# Substitutions in an antibody Fv against a bacterial FMN-binding protein

The starting design was an antibody Fv modelled against a bacterial FMN-binding protein. All structures and binding outcomes here were computed, and none was measured in an assay.

Target: MPRSLLPLLTLLFLSWPTLLPAGGETVYQTPEAFLEQQFPDGVPEPDVVWLRGEVRETVKDILGHRYPSLRIRYWHKDGRSAWILDEIGKDLPITTGILVNAGRIEALRVLIFRESRGWEVRHEFFTDQFDQARLNEGHKLDRHIDNISGATLSVRAVTKLARLALYLDQWIRDDTQD

Starting design: VH: QVQLVQSGAEVKKPGSSVKVSCKASGGTISKLVISWVRQAPGQGLEWMGWIALEAEETNYAQKFQGRVIITADESSNTAYMELNSLKSEDTAVYYCAKQTDSAELGDYVDEVIAFDIWGQGTMVTVSS VL: DIVLTQTPLSLPVSLGDQASISCRSSQSLLDKYGNTNLHWYLQKPGQSPKLLIYKVSNRFSGVPDRFSGSGSGTDFTLKISRVEAEDLGVYFCSQQDYFTPITFGAGTKLELK

Folding the sequences together gives this model.
Amino acid sequence: MPRSLLPLLTLLFLSWPTLLPAGGETVYQTPEAFLEQQFPDGVPEPDVVWLRGEVRETVKDILGHRYPSLRIRYWHKDGRSAWILDEIGKDLPITTGILVNAGRIEALRVLIFRESRGWEVRHEFFTDQFDQARLNEGHKLDRHIDNISGATLSVRAVTKLARLALYLDQWIRDDTQD
Amino acid sequence: QVQLVQSGAEVKKPGSSVKVSCKASGGTISKLVISWVRQAPGQGLEWMGWIALEAEETNYAQKFQGRVIITADESSNTAYMELNSLKSEDTAVYYCAKQTDSAELGDYVDEVIAFDIWGQGTMVTVSS
Amino acid sequence: DIVLTQTPLSLPVSLGDQASISCRSSQSLLDKYGNTNLHWYLQKPGQSPKLLIYKVSNRFSGVPDRFSGSGSGTDFTLKISRVEAEDLGVYFCSQQDYFTPITFGAGTKLELK
């Protein structure tokens, strides 16, 4: 029944649970699509922050653990920088795209979610809290981020990534000053 | 495209040292993560260590700690592996290998720690 | 160190057969960052190893779609849907992480009956 399978394939997106329930990932937006959205005139060539010295220690302080790479890739053009970053919610990473301009978040999007709980962080009522956020002197956000009951670990993860992107943006701008 | 070309075969006596070179082309050695892996005749693969010059980090397998020194020289675009106090059991083909470029694989977040480019191998024979 | 146990060590096949190679880890390969860095390499006689599959199930560039990888936790499988002559050689699984020693399985020799 090919036509009933198409609705079942949409509903079997549900029964693709052999692809979703036990570690399935939900892609709300691909990293490619996020970057194209932020750079509609062409995605620039990526650049890299090597995690050594001060930047390594600060990234570790923000996350509470060492970042799982020797370097972090970013895209930058005309004072804007884009970051695609992972942090574990409960057991699996949440992939978040973040655009920073002039030290402030212009966009924050949950791109890929891999857990059965905490998916509420993808919604605009949560992500809008980060619009125009910046870091204070202690690498904390300049505002309170309201929690989501039942999604505390996911909220913490996305909030850490917001702080991380803002710090890394500050680092790359300060590095180019000298 | 990155290529890795290694120095030629060597015959060494027990107790001596060997230094194998791995010259990069199509990329800058300081921006690569280079591992050394050996394979004794008829045997499997054994990781020895890696260097990431830009990250200021070197990592050695515990078995080789104290006997192996992995370095890189940006001016010659070459990585080196020196193995000291050679024994007959060190007879093997020694490979350098580059860690994958995650951007090329579409992985925007992590470096994939796999070896996508390998040198041709350097046979080191330790015999008295 | 994490021990990877491959079975079988030798796998005789006829061309066109389906082949399946197992890699079992002494501990879960799901790291604390949510990644599973389990990879597969093919080494043909007289050649350097070549990457086939990275992070369990992703085919490396130029690898035919008859190769597939699967698994989670401690149990992983490489499958070849139709063996061709160019597929003969020794297959290694490997686990790699930024902060733990890199290890390899002992290898599985895929050879003609």

Numbering is sequential along each chain, and residues without a VH or VL label belong to the target.

CDR-H2 lay against Trp50 and Leu70, its glutamates pairing with Arg52, Arg56 and Arg66. CDR-H3 reached Arg73 and a patch spanning a helix and neighbouring strands, while VL aromatics covered the loop around Pro68. This was the first working design, the best so far against which each round was compared.

## Round 1: VH Asp55 and Tyr56, VL Val33 and Ile34

CDR-H2 received aspartate in place of VH Ala55 and tyrosine in place of VH Glu56, while CDR-L1 received valine in place of VL Tyr33 and isoleucine in place of VL Gly34. The alanine had touched Trp50 and Leu70 and hydrogen-bonded through its backbone to Arg56. The glutamate had paired with Arg52, the tyrosine had covered Pro68, and the glycine had grazed Leu92.

The variant's predicted binding was far worse. The pose shifted, VH Asp55 took over Arg52, and VH Glu57 lost Arg66. A charge at the alanine's hydrophobic site may have contributed.

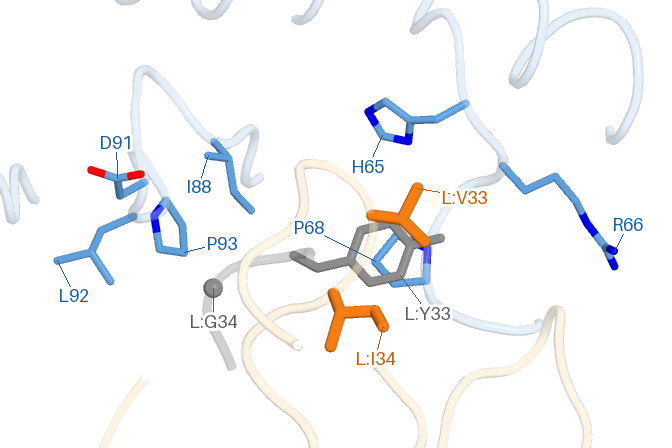
Valine in place of VL Tyr33 and isoleucine in place of VL Gly34 near His65, Pro68 and Ile88, with old side chains gray, new ones orange and target residues blue. The close-ups each come from a single predicted structure, whose polar contacts are dashed; only those that persist from model to model count as bonds in the text.

## Round 2: VH Gly109

Glycine in place of VH Val109 removed a CDR-H3 side chain resting on Ile84 and Asp86. According to the prediction, the Fv held the target about as well. The glycine only brushed Arg73 and VH Tyr108 left Ile84, suggesting that this packing was dispensable.

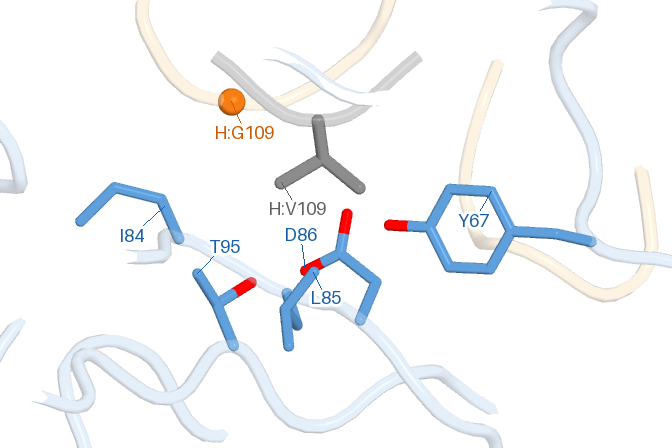
Glycine in place of VH Val109, with Ile84 and Asp86.

## Round 3: VH His108, VL Leu33, Gly98 and Leu99

Histidine in place of VH Tyr108 altered a ring touching Pro31, Glu32, Leu35, Trp75 and Ile84. It came with leucine in place of VL Tyr33, glycine in place of VL Tyr98 and leucine in place of VL Phe99, residues that together had covered Arg66 and Pro68 through Leu70.

These substitutions loosened predicted binding. The histidine lost Glu32, Leu35 and Trp75, and the glycine scarcely reached Pro68. Reduced aromatic surface was a plausible shared cause.

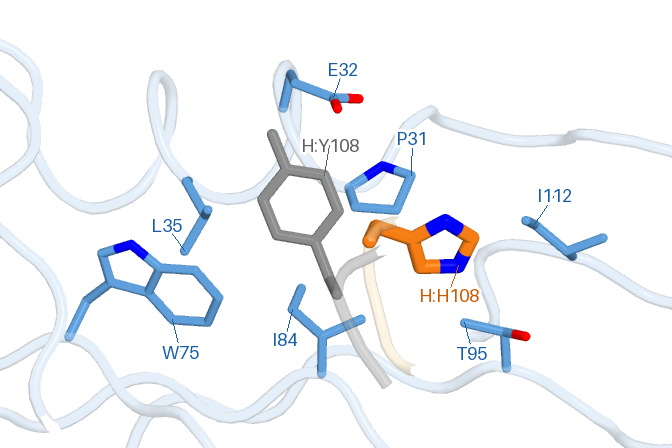
Histidine in place of VH Tyr108, with Pro31, Leu35, Trp75 and Ile84.

## Round 4: VH Leu31

CDR-H1 received leucine in place of VH Lys31, which had grazed Trp50 and Arg71. The Fv was expected to bind about as strongly. Leucine stayed equally peripheral, probably explaining the tolerance, although VH Glu111 gained a hydrogen bond to Ser69.

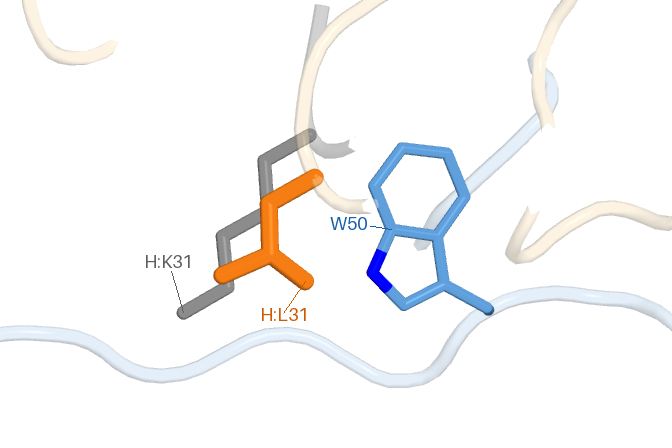
Leucine in place of VH Lys31, with Trp50.

## Round 5: VH Thr56, VL Leu99

Threonine in place of VH Glu56 removed a partner of Arg52, and leucine in place of VL Phe99 removed the CDR-L3 ring lying on Arg66 and Pro68. Computed binding was worse than the working design's. Threonine hardly reached Arg52, leucine found no stable contact, and VH Ala55 lost its bond to Arg56. Any of these losses could have mattered.

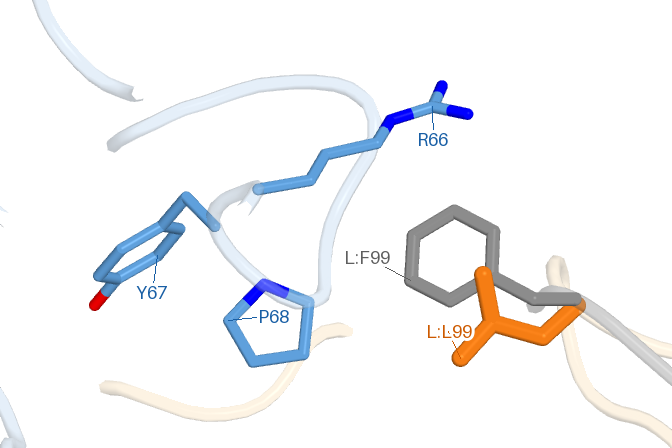
Leucine in place of VL Phe99, with Arg66 and Pro68.

## Round 6: VH Gln53, Lys54, Glu102 and Asp103

This round combined glutamine in place of VH Leu53, lysine in place of VH Glu54, glutamate in place of VH Ser102 and aspartate in place of VH Ala103. The leucine had made no lasting contact, while the glutamate had touched Trp50 and paired with Arg52. The serine had skimmed Arg73, and the alanine had rested on it.

The prediction showed a weaker hold. VH Asp103 formed a salt bridge with Arg73, but VH Lys54 sat near the like-charged Arg52 and VH Tyr108 lost Leu35, possibly outweighing that gain.

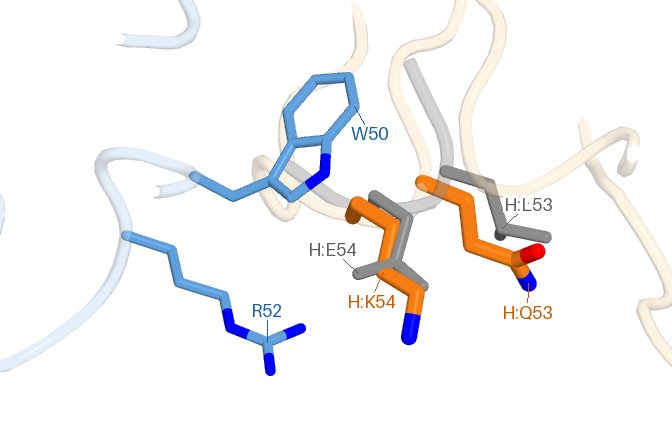
Lysine in place of VH Glu54 and glutamine in place of VH Leu53, with Trp50 and Arg52.

## Round 7: VH Gln53, Lys54, Asp56 and Ile109

Glutamine in place of VH Leu53 and lysine in place of VH Glu54 returned, now with aspartate in place of VH Glu56 and isoleucine in place of VH Val109. Both glutamates had paired with Arg52, and the valine had touched Ile84 and Asp86.

The combination tightened predicted binding and became the working design. Isoleucine additionally reached Thr95, aspartate stayed against Arg52, and lysine lay on Trp50 without crowding that arginine. The first two substitutions were shared with round 6, so their companions apparently made the difference.

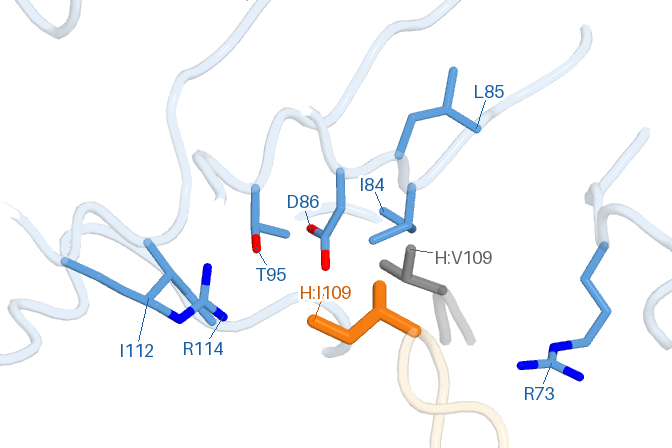
Isoleucine in place of VH Val109, with Ile84, Asp86 and Thr95.

## Round 8: VH Lys101 and Trp109

CDR-H3 received lysine in place of VH Asp101, by then just brushing Arg71, and tryptophan in place of VH Ile109, which touched Ile84, Asp86 and Thr95. The variant was expected to bind less strongly. Lysine brought positive charge beside Arg71, and tryptophan kept only Asp86, suggesting repulsion, excess bulk or both.

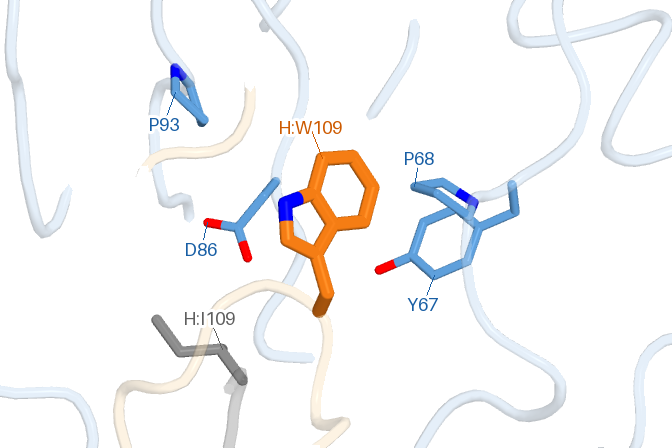
Tryptophan in place of VH Ile109 near Asp86 and Pro93, with the old binder overlaid on the new pose.

## Round 9: VH Phe99

Phenylalanine in place of VH Gln99 changed a CDR-H3 residue with no persistent target contact. Predicted binding was roughly equivalent, and the glutamine stayed. The ring also failed to engage the target, while VH Ala103 lost Arg73.

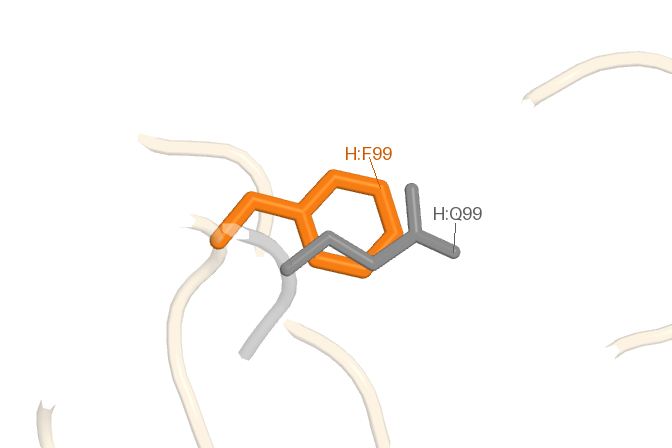
Phenylalanine in place of VH Gln99, with no target residue close enough to draw.

## Round 10: VH Phe54

The next substitution was phenylalanine in place of VH Lys54, which lay on Trp50. The model predicted a poorer hold. The ring touched Trp50, Leu70 and Arg71, but VH Ala55 lost Trp50 and VH Asp56 lost Arg52. Its added contacts seemed to come at its neighbours' expense.

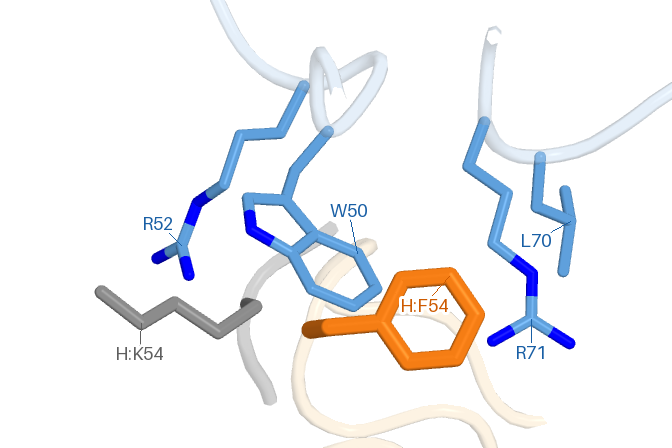
Phenylalanine in place of VH Lys54, with Trp50, Arg52, Leu70 and Arg71.

## Round 11: VH Trp52 and His108

Tryptophan in place of VH Ala52, a CDR-H2 residue grazing Leu70, accompanied histidine in place of VH Tyr108, which covered Pro31, Glu32, Leu35 and Trp75. The pair greatly loosened predicted binding. No reliable pose emerged, so contacts could not explain the result, although both variants carrying this histidine fared poorly.

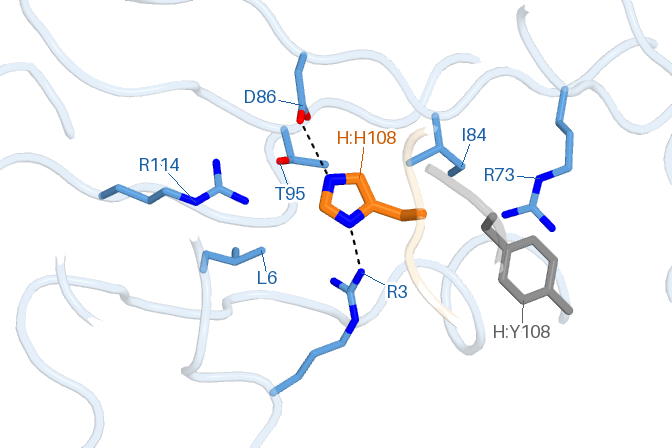
Histidine in place of VH Tyr108, with Arg73, Ile84 and Asp86.

## Round 12: VH Val102

Valine in place of VH Ser102 replaced a residue at the edge of Arg73. Binding was expected to be weaker. Valine made no lasting contact and VH Ala103 left Arg73. Round 9 had tolerated that same loss, so the cause remained unclear.

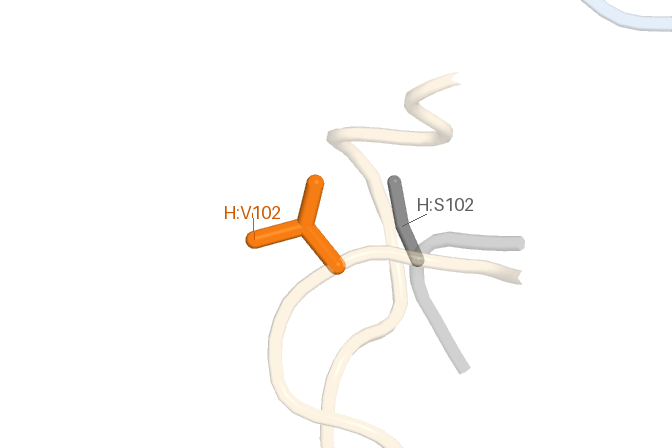
Valine in place of VH Ser102, with the old binder overlaid on the new pose and no target residue close enough to draw.

## Round 13: VH Gly111 and Leu112

CDR-H3 received glycine in place of VH Glu111, which had hydrogen-bonded to Ser69 and paired with Arg71, and leucine in place of VH Val112, which had no steady partner. Computed binding was better, and both were carried forward. Leucine reached Leu70, VH Tyr108 regained Ile84, and VH Asp110 settled against Arg73. Glycine's flexibility and leucine's length may have reseated the loop, repaying the lost polar bonds.

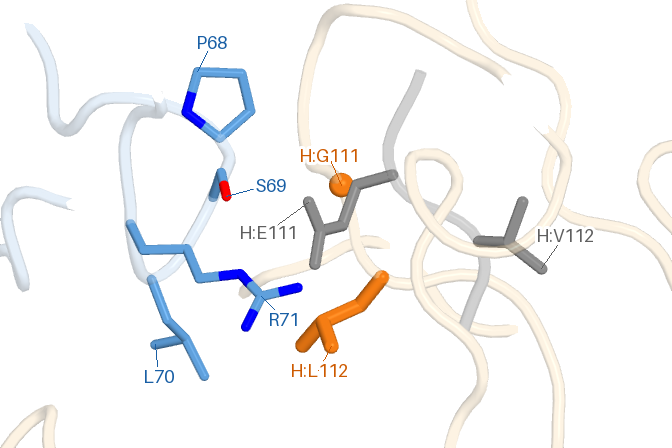
Glycine in place of VH Glu111 and leucine in place of VH Val112, with Ser69, Leu70 and Arg71.

## Round 14: VH Phe99

Phenylalanine in place of VH Gln99, still out of steady contact, was tried in the updated working design. According to the prediction, it improved the hold, and it was kept. The ring again stayed off the target, but VH Val33 now touched Leu70. The benefit was probably indirect and, given round 9, dependent on the remodelled CDR-H3.

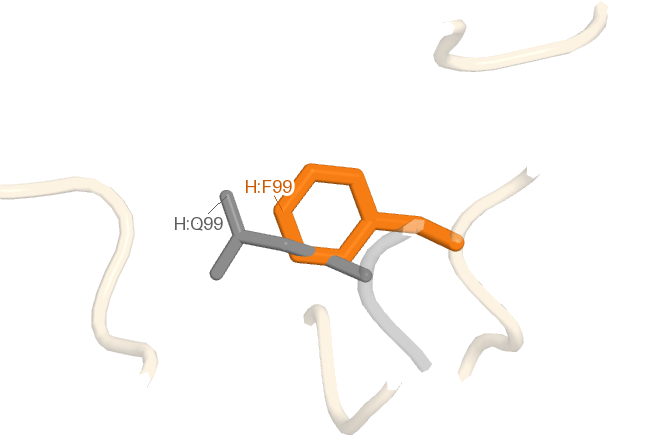
Phenylalanine in place of VH Gln99, with no target residue close enough to draw.

## What the target wants from a binder

The best design combined the substitutions of rounds 7, 13 and 14. It was predicted to bind far better than the start, with a confidently modelled interface.

Final design: VH: QVQLVQSGAEVKKPGSSVKVSCKASGGTISKLVISWVRQAPGQGLEWMGWIAQKADETNYAQKFQGRVIITADESSNTAYMELNSLKSEDTAVYYCAKFTDSAELGDYIDGLIAFDIWGQGTMVTVSS VL: DIVLTQTPLSLPVSLGDQASISCRSSQSLLDKYGNTNLHWYLQKPGQSPKLLIYKVSNRFSGVPDRFSGSGSGTDFTLKISRVEAEDLGVYFCSQQDYFTPITFGAGTKLELK

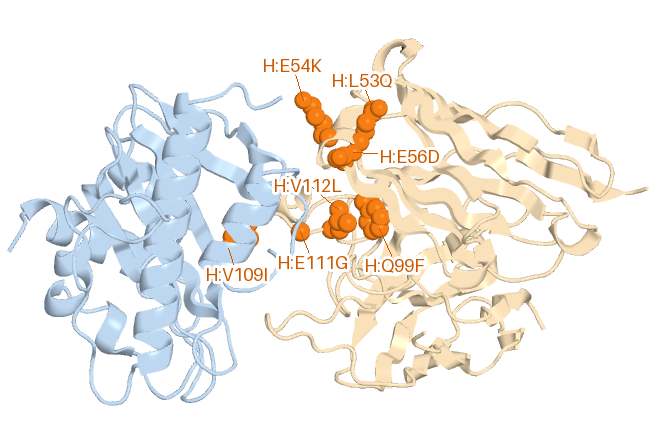
The final complex, with the target pale blue, the binder pale orange and side chains differing from the start as orange spheres.

The predictions favored hydrophobic packing ringed by acidic residues. VH Val33, Trp50, Ala55 and Leu112 and VL Tyr98 surrounded Leu70, while VH Tyr108 spanned the patch around Leu35 and Trp75 beside the aliphatic VH Ile109. VL Tyr33 and Phe99 covered Pro68. Among the acids, VH Asp56 met Arg52, VH Glu57 met Arg56 and Arg66, VH Asp101 met Arg71, and VH Asp110 met Arg71 and Arg73. Behind these contacts, the predictions favored glycine with leucine at VH 111 and 112, and then phenylalanine at VH 99.

They disfavored phenylalanine at VH 54 and valine at VH 102. Less certainly, because these came in combinations, they argued against shrinking the interface aromatics, placing tryptophan at VH 52 or 109, charging VH 55, or pressing lysine against the target's arginines.